Engineer: The target is a DUF1876 domain-containing protein from Antrihabitans stalactiti, possibly just one domain of it. The site spans strands, helices and loops, and the binder is an antibody Fv.

Target: MKITSVEILLDKNGNDTRAVARLRPDGAPATIGTGLANLSRTDADSPENIEKLATARALVDLAEQLFETVDSANALPTGWSY

Starting Fv: VH: EVQLVESGGGLIQPGGSLRLSCAASGLTISSRIMSWVRQAPGKGLEWVSVIYTAGEIAYADSVKGRFTISRDNSKNTLYLQMNSLRAEDTAVYYCARLFSQRDSWGQGTLVTVSS VL: DIQMTQSPSSLSASVGDRVTITCQASQDDYILLNWYQQKPGKAPKLLIYDDDDLQTGVPSRFSGSGSGTDFTFTISSLQPEDIATYYCQQLSSFPLTFGQGTRLEIK

Here is the predicted structure of the unmutated complex.
Amino acid sequence: MKITSVEILLDKNGNDTRAVARLRPDGAPATIGTGLANLSRTDADSPENIEKLATARALVDLAEQLFETVDSANALPTGWSY
Amino acid sequence: EVQLVESGGGLIQPGGSLRLSCAASGLTISSRIMSWVRQAPGKGLEWVSVIYTAGEIAYADSVKGRFTISRDNSKNTLYLQMNSLRAEDTAVYYCARLFSQRDSWGQGTLVTVSS
Amino acid sequence: DIQMTQSPSSLSASVGDRVTITCQASQDDYILLNWYQQKPGKAPKLLIYDDDDLQTGVPSRFSGSGSGTDFTFTISSLQPEDIATYYCQQLSSFPLTFGQGTRLEIK
Repeated sequence: MKITSVEILLDKNGNDTRAVARLRPDGAPATIGTGLANLSRTDADSPENIEKLATARALVDLAEQLFETVDSANALPTGWSY
Repeated sequence: EVQLVESGGGLIQPGGSLRLSCAASGLTISSRIMSWVRQAPGKGLEWVSVIYTAGEIAYADSVKGRFTISRDNSKNTLYLQMNSLRAEDTAVYYCARLFSQRDSWGQGTLVTVSS
Repeated sequence: DIQMTQSPSSLSASVGDRVTITCQASQDDYILLNWYQQKPGKAPKLLIYDDDDLQTGVPSRFSGSGSGTDFTFTISSLQPEDIATYYCQQLSSFPLTFGQGTRLEIK
């Protein structure tokens, strides 16, 4: 069993929250995803929801960056989202 | 192989408007964080704007209210609408992925704002 | 705004020399830092991201280090093809500011 971790940094500036997701397996260069959430009429009704949204967007970006590092014909196409 | 190709630069008078385009191949613009960066002749690099994958946008203070970043996903193209142009906006404008571990910059398009 | 003070503004060195360029951030925020190489008439090229991670295909003679507000870029053994202007950029706080650049020449 191998444990791999993702470090999430959250940084707030005014109405903007940024997340940085960093994956660094076995001392290799990191793969990094970033996400931004700012106040919107539909999504930003609490500080906790803004942080969750920024984090989720960083994790989606991290996944997209990881796909770019895969040297396989079976890599998922860009534009993956949930 | 990723290519980013900027176009739409040229000579314009102060107060005028231009729209820059960045056509992408080998990547999908809508699934990437994309930026505009400019470089005045003989000067350093200056960040202009960014658009995130979910549509969140930020601008440098020097262009806020005058420039608008956008994209057209059906054309796989990033845009920079530049209004109320000033002499200090004279620069080569690059589109780039700044939050990427893989180098992705266009070759730039020159905007000259002069009477 | 976080200002990035890059030094020196220019330097000249011989092939084989160790070259060091520094960037200092005006604020002690958690800094996500990139280093770029730009040759005349060309777009910048990413060399180092996240302070010290080498971009794929970048020679191992290039390295980055730093903590807090002080960041260092090093070429361990200067090569003729390393003639360029080098920039740091912080990606931690908007505006995403660059250092002023360091022009590197070979003696």

Analyst: Every structure and outcome here is computed, and none is measured. Numbering is sequential along each chain, not by an antibody scheme. Binder residues are marked VH or VL; all others are the target's.

Engineer: Will the target be bound less tightly after VH R97S with VL S92D?

Analyst: No, about equally tightly in the prediction. VH Ser97 loses the arginine's salt bridge to Glu68. VL Asp92 keeps a backbone hydrogen bond to Arg18 and adds a salt bridge there, but sits near the like-charged Asp11. These effects may cancel, and the starting design remains the incumbent.

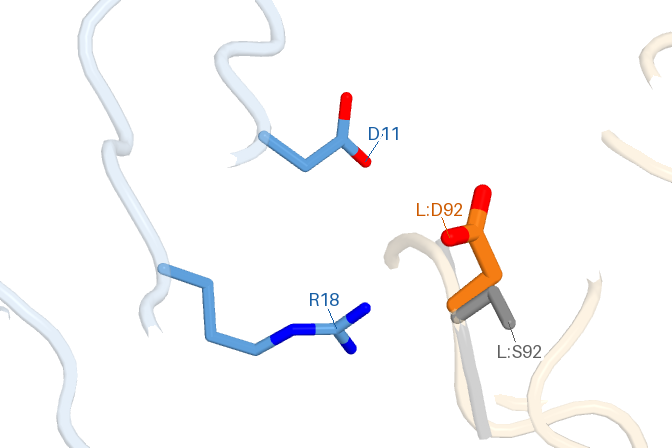
VL S92D beside target Asp11 and Arg18, with the old side chain gray, the new one orange and target residues blue. Here and below, any dashes link polar atoms that lie close in one sampled model; the description keeps to bonds found in a majority of the models.

Engineer: True or false: VH R32S strengthens binding.

Analyst: False; predicted binding is essentially unchanged. The CDR-H1 arginine pairs with Glu64 and Glu68, while serine makes no lasting contact, so those salt bridges seem to bring little net benefit.

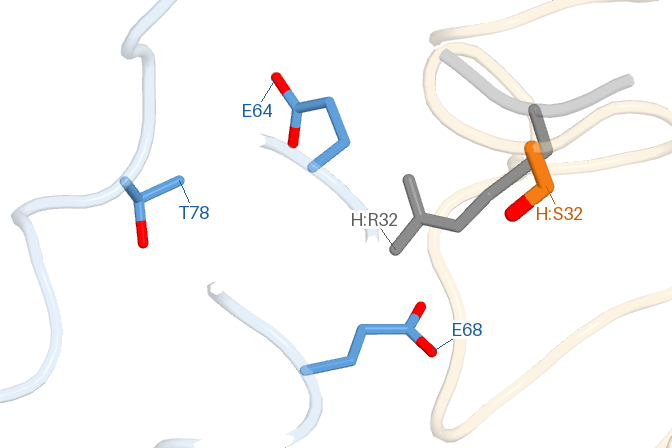
VH R32S with target Glu64, Glu68 and Thr78.

Engineer: How would VL Y30M change the interaction?

Analyst: It likely wouldn't change it. The CDR-L1 tyrosine rests against Leu9 and hydrogen-bonds to Arg22; methionine does neither. New contacts from VL Ile31 to Arg22 and VL Leu32 to Val20 may compensate.

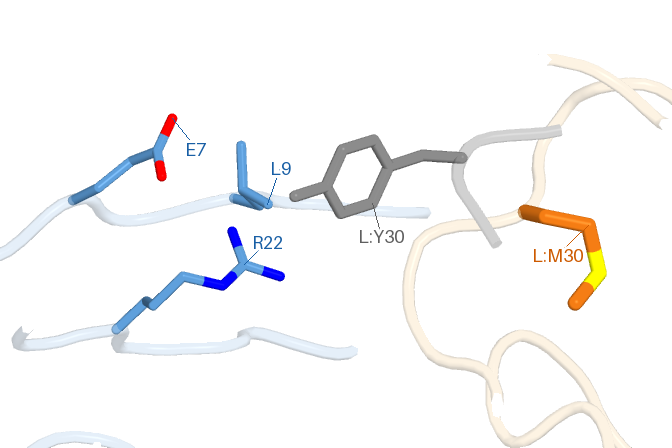
VL Y30M with target Glu7, Leu9 and Arg22.

Engineer: Will VH R102E loosen the hold on the target?

Analyst: No, the modelled hold is about the same. The CDR-H3 arginine lies against Glu68 and bonds to its backbone, whereas glutamate only grazes it. A new hydrogen bond from VH Arg97 to Gln65 may offset that.

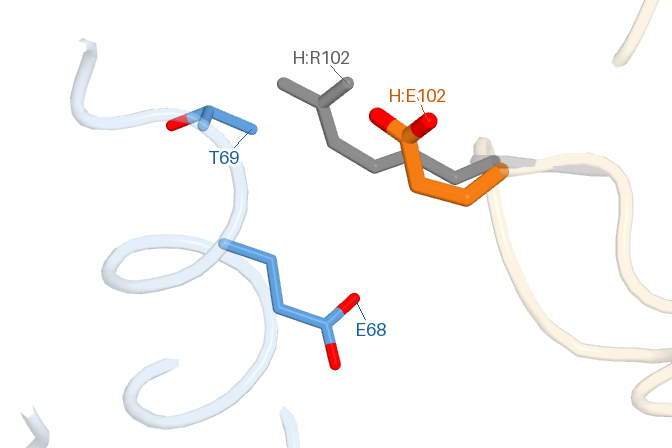
VH R102E with target Glu68 and Thr69.

Engineer: True or false: VL D52N improves binding.

Analyst: False; computed binding stays level. Neither aspartate nor asparagine at this CDR-L2 position engages the target consistently here, so there is probably little to lose.

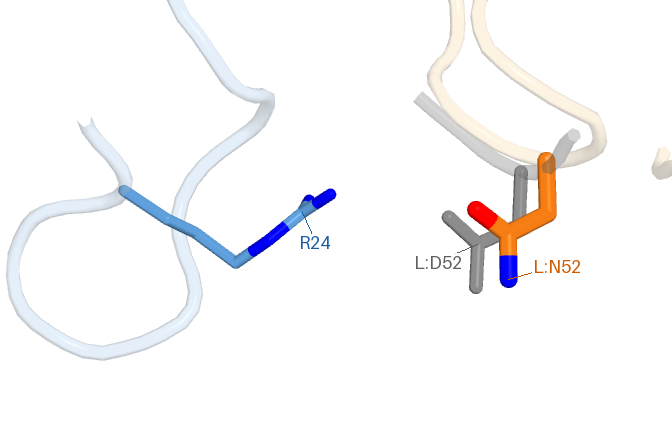
VL D52N with target Arg24.

Engineer: What would VH Y52V do to the interaction?

Analyst: It is predicted to weaken it greatly. The CDR-H2 tyrosine lies over Gly35 and Leu36, where glycine's lack of a side chain can let a ring approach the strand. Valine may be too short, though this variant has no reliable pose to confirm that.

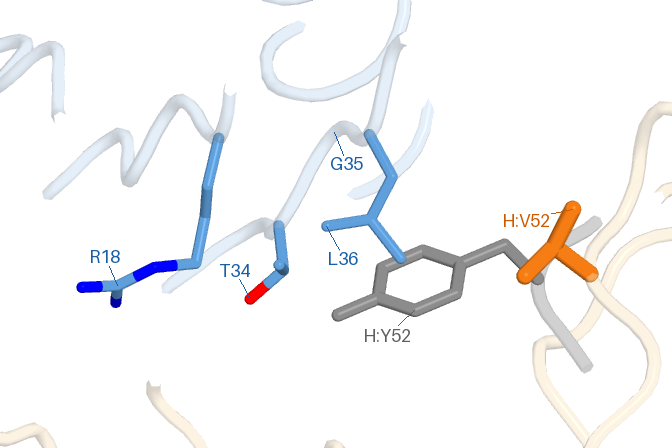
VH Y52V with target Arg18, Thr34, Gly35 and Leu36.

Engineer: Will the target be bound less tightly after VH I33R?

Analyst: Yes, less tightly by prediction. The CDR-H1 isoleucine sits against Thr34. Arginine hydrogen-bonds to that residue and forms a salt bridge with Asp61, while VH Phe99 loses its backbone bond to Gln65. Burying a long, charged side chain may cost more than the new bonds repay.

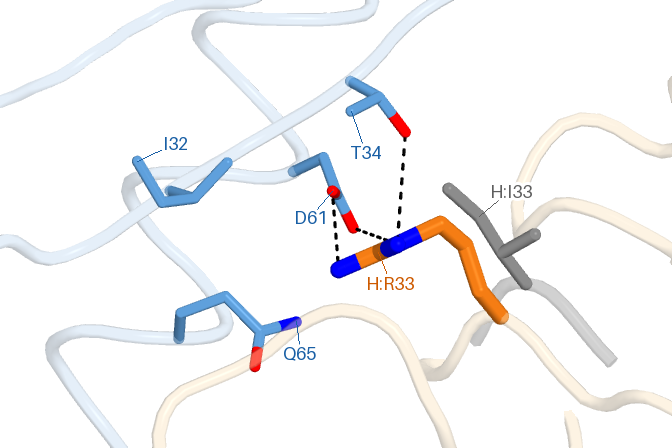
VH I33R with target Ile32, Thr34, Asp61 and Gln65.

Engineer: True or false: VH A54Y with VL L32I strengthens binding.

Analyst: True, predicted binding improves, and this variant becomes the incumbent. VH Tyr54 keeps alanine's contact with Arg57 and adds a hydrogen bond to the Leu36 backbone. VL Ile32 settles against Val20, where leucine only brushes target Arg22 and Ile32. VH Glu56 also gains bonds to Asn38 and Arg41, though some nearby packing goes. Since the swaps come together, neither can take sole credit.

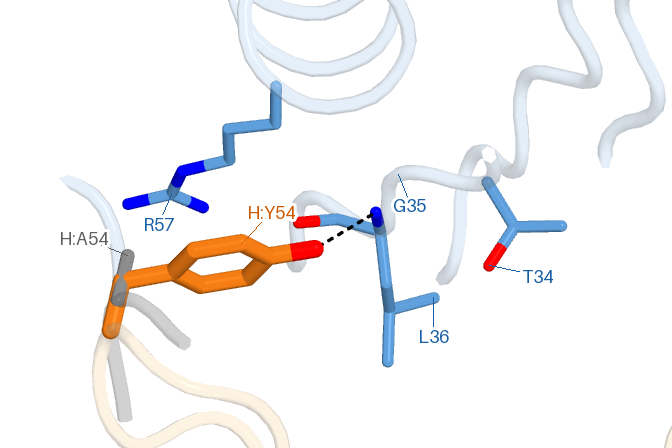
VH A54Y with target Thr34, Gly35, Leu36 and Arg57.

Engineer: How would VH Y54T change the interaction?

Analyst: It would be expected to weaken it. Threonine touches and hydrogen-bonds to Arg57, but the Leu36 backbone bond disappears, as do the links from VH Glu56 to Asn38 and Arg41. That suggests tyrosine's reach helps seat CDR-H2.

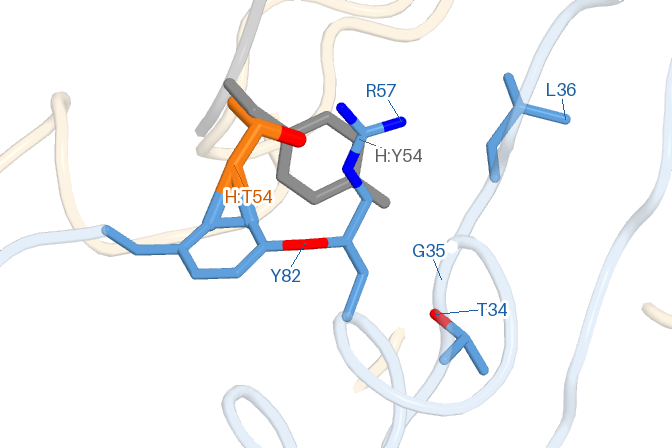
VH Y54T with target Thr34, Gly35, Leu36 and Arg57.

Engineer: Will binding be looser after VH Y54D with VL Y49F?

Analyst: Yes, far looser in the prediction. VH Asp54 gains a salt bridge to Arg57 but gives up the Leu36 bond. In the framework, VL Phe49 contacts target Ile32 but lacks the hydroxyl for bonding to the Ala30 backbone. Losing two bonds to the target's backbone may explain the drop, though each swap's share is unknown.

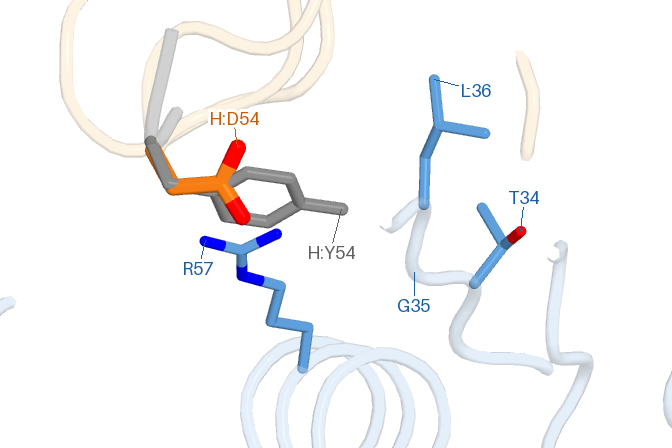
VH Y54D with target Thr34, Gly35, Leu36 and Arg57.

Engineer: True or false: VH I57D tightens binding.

Analyst: False; modelled binding hardly moves. The CDR-H2 isoleucine only skims Arg41, and aspartate makes a salt bridge to it. Competition from water may leave that pair worth little.

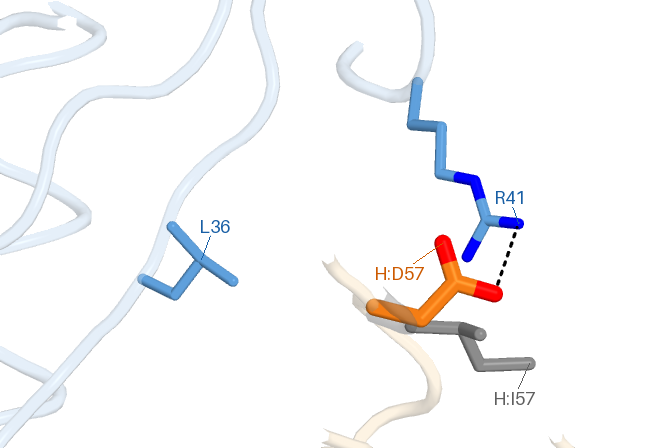
VH I57D with target Leu36 and Arg41.

Engineer: How would VL S92Q affect the interaction?

Analyst: It is expected to leave it much the same. Both residues bond to Arg18 through the CDR-L3 backbone, which probably makes the side chain secondary. VH Glu56 loses its bonds to Asn38 and Arg57 without evident cost.

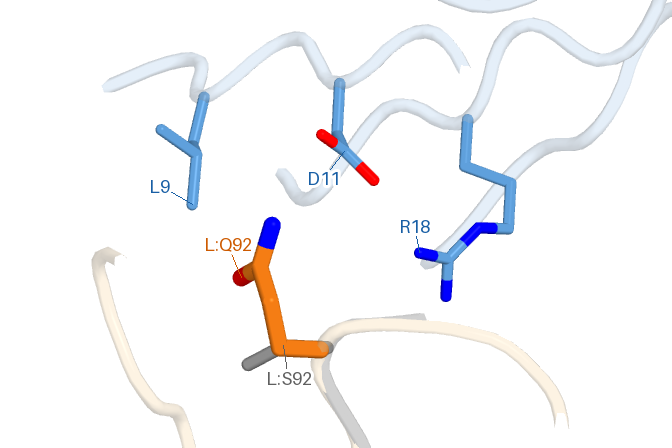
VL S92Q with target Leu9, Asp11 and Arg18.

Engineer: Will the target be bound less tightly after VH R32H?

Analyst: No, more tightly by prediction, making this the incumbent. Arginine's salt bridge to Glu68 gives way to a faint touch from histidine, and VH Arg97 loses its bridge there too. Meanwhile VH Tyr52 gains a hydrogen bond to Thr34 and packing against Thr34 and Gly35. The benefit may be indirect, but VH I57D shows those same gains without improving, so the contacts don't fully explain it.

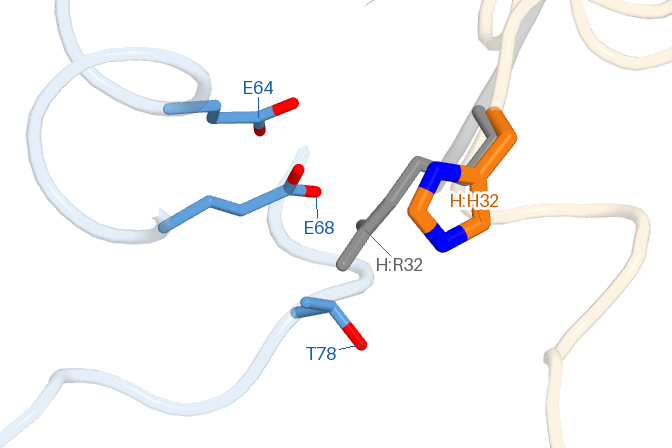
VH R32H with target Glu64, Glu68 and Thr78.

Engineer: True or false: VL L96F strengthens binding.

Analyst: False; computed binding is essentially unchanged. The CDR-L3 phenylalanine leans on Arg18, which leucine scarcely reaches. But VH Tyr52 loses its Thr34 hydrogen bond, and the exchange may be even.

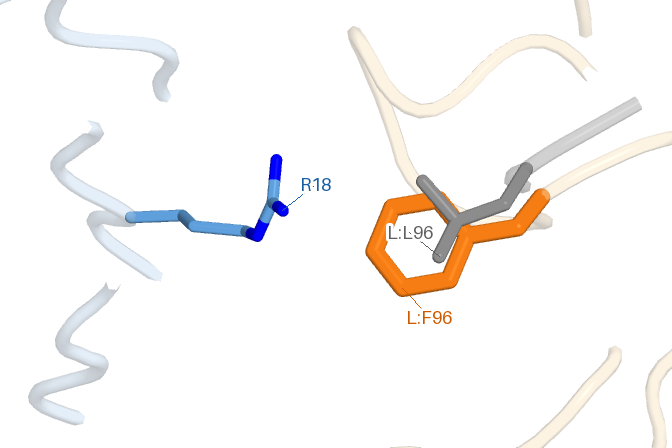
VL L96F with target Arg18.

Engineer: How would VH F99S change the interaction?

Analyst: It is predicted to strengthen it, and the swap joins the incumbent. The bulky CDR-H3 phenylalanine only glances off its target neighbours, including Thr34 and Gln65. Serine hydrogen-bonds to Gln65, VH Ser100 now bonds to the backbone of target Ile32, and VH Arg97 regains Glu68. A small polar residue plausibly lets the loop fit closer.

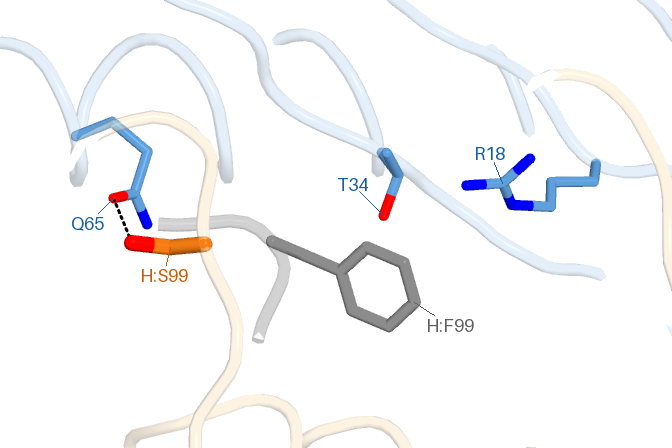
VH F99S with target Arg18, Thr34 and Gln65.

Engineer: Will VH R97Y loosen binding?

Analyst: No, it stays about as tight in the model. The salt bridge to Glu68 is traded for a hydrogen bond to Gln65, apparently of similar worth, so the incumbent keeps arginine.

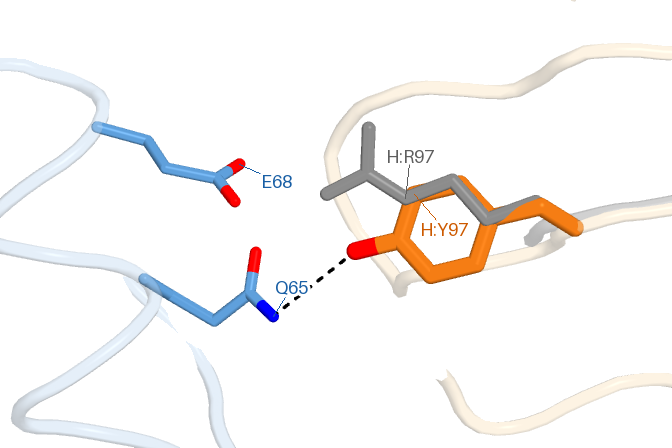
VH R97Y with target Gln65 and Glu68.

Engineer: True or false: VH Y52W with VL D50L improves binding.

Analyst: False; predicted binding gets far weaker. VH Tyr52 hydrogen-bonds to Arg18 and Thr34 and covers Thr34 through Leu36, while VL Asp50 pairs with Arg22 and Arg24. Tryptophan may be too bulky, and leucine cannot form salt bridges. With no dependable pose for this variant, the blame cannot be divided.

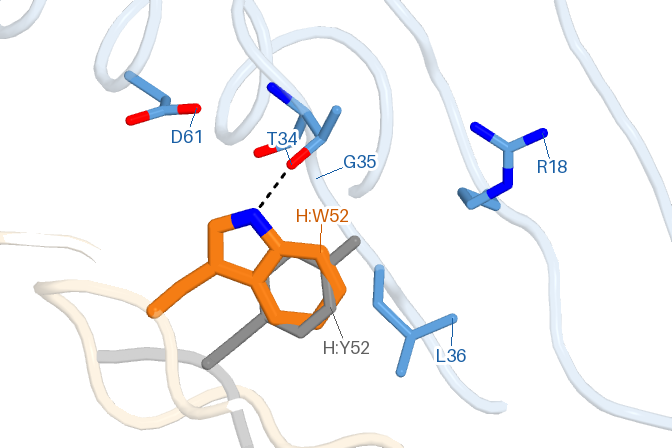
VH Y52W with target Arg18, Thr34, Gly35, Leu36 and Asp61.

Engineer: Which design comes out best overall?

Analyst: The one carrying VH R32H, VH A54Y, VH F99S and VL L32I, which is predicted to bind far better than the start and has a confidently modelled interface.

Final Fv: VH: EVQLVESGGGLIQPGGSLRLSCAASGLTISSHIMSWVRQAPGKGLEWVSVIYTYGEIAYADSVKGRFTISRDNSKNTLYLQMNSLRAEDTAVYYCARLSSQRDSWGQGTLVTVSS VL: DIQMTQSPSSLSASVGDRVTITCQASQDDYIILNWYQQKPGKAPKLLIYDDDDLQTGVPSRFSGSGSGTDFTFTISSLQPEDIATYYCQQLSSFPLTFGQGTRLEIK

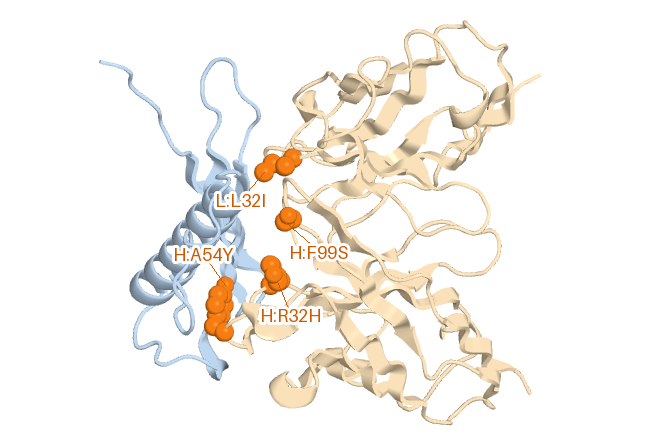
The whole final complex, with the target pale blue, the binder pale orange and side chains that differ from the start as orange spheres.

Engineer: So what does this target want from a binder?

Analyst: The predictions favor tyrosines at VH 52 and VH 54, combining packing with hydrogen bonds along the strand from Thr34 to Leu36. Beside them, VH Glu56 pairs with Arg41 and Arg57. They also favor a small polar residue at VH 99, facing Gln65, and histidine over arginine at VH 32.

Across the interface, VL Asp50 and VL Asp52 meet the basic patch of Arg22 and Arg24, VL Tyr49 bonds to the Ala30 backbone, and VL Ile32 supplies hydrophobic contact with Val20, though no variant shows any of these to be essential alone.

The predictions argue against valine at VH 52, arginine at VH 33 and threonine at VH 54, and against either double swap that removes a CDR-H2 tyrosine. Simply adding salt bridges brings no predicted gain in these variants; close fit and well-placed hydrogen bonds appear to matter more.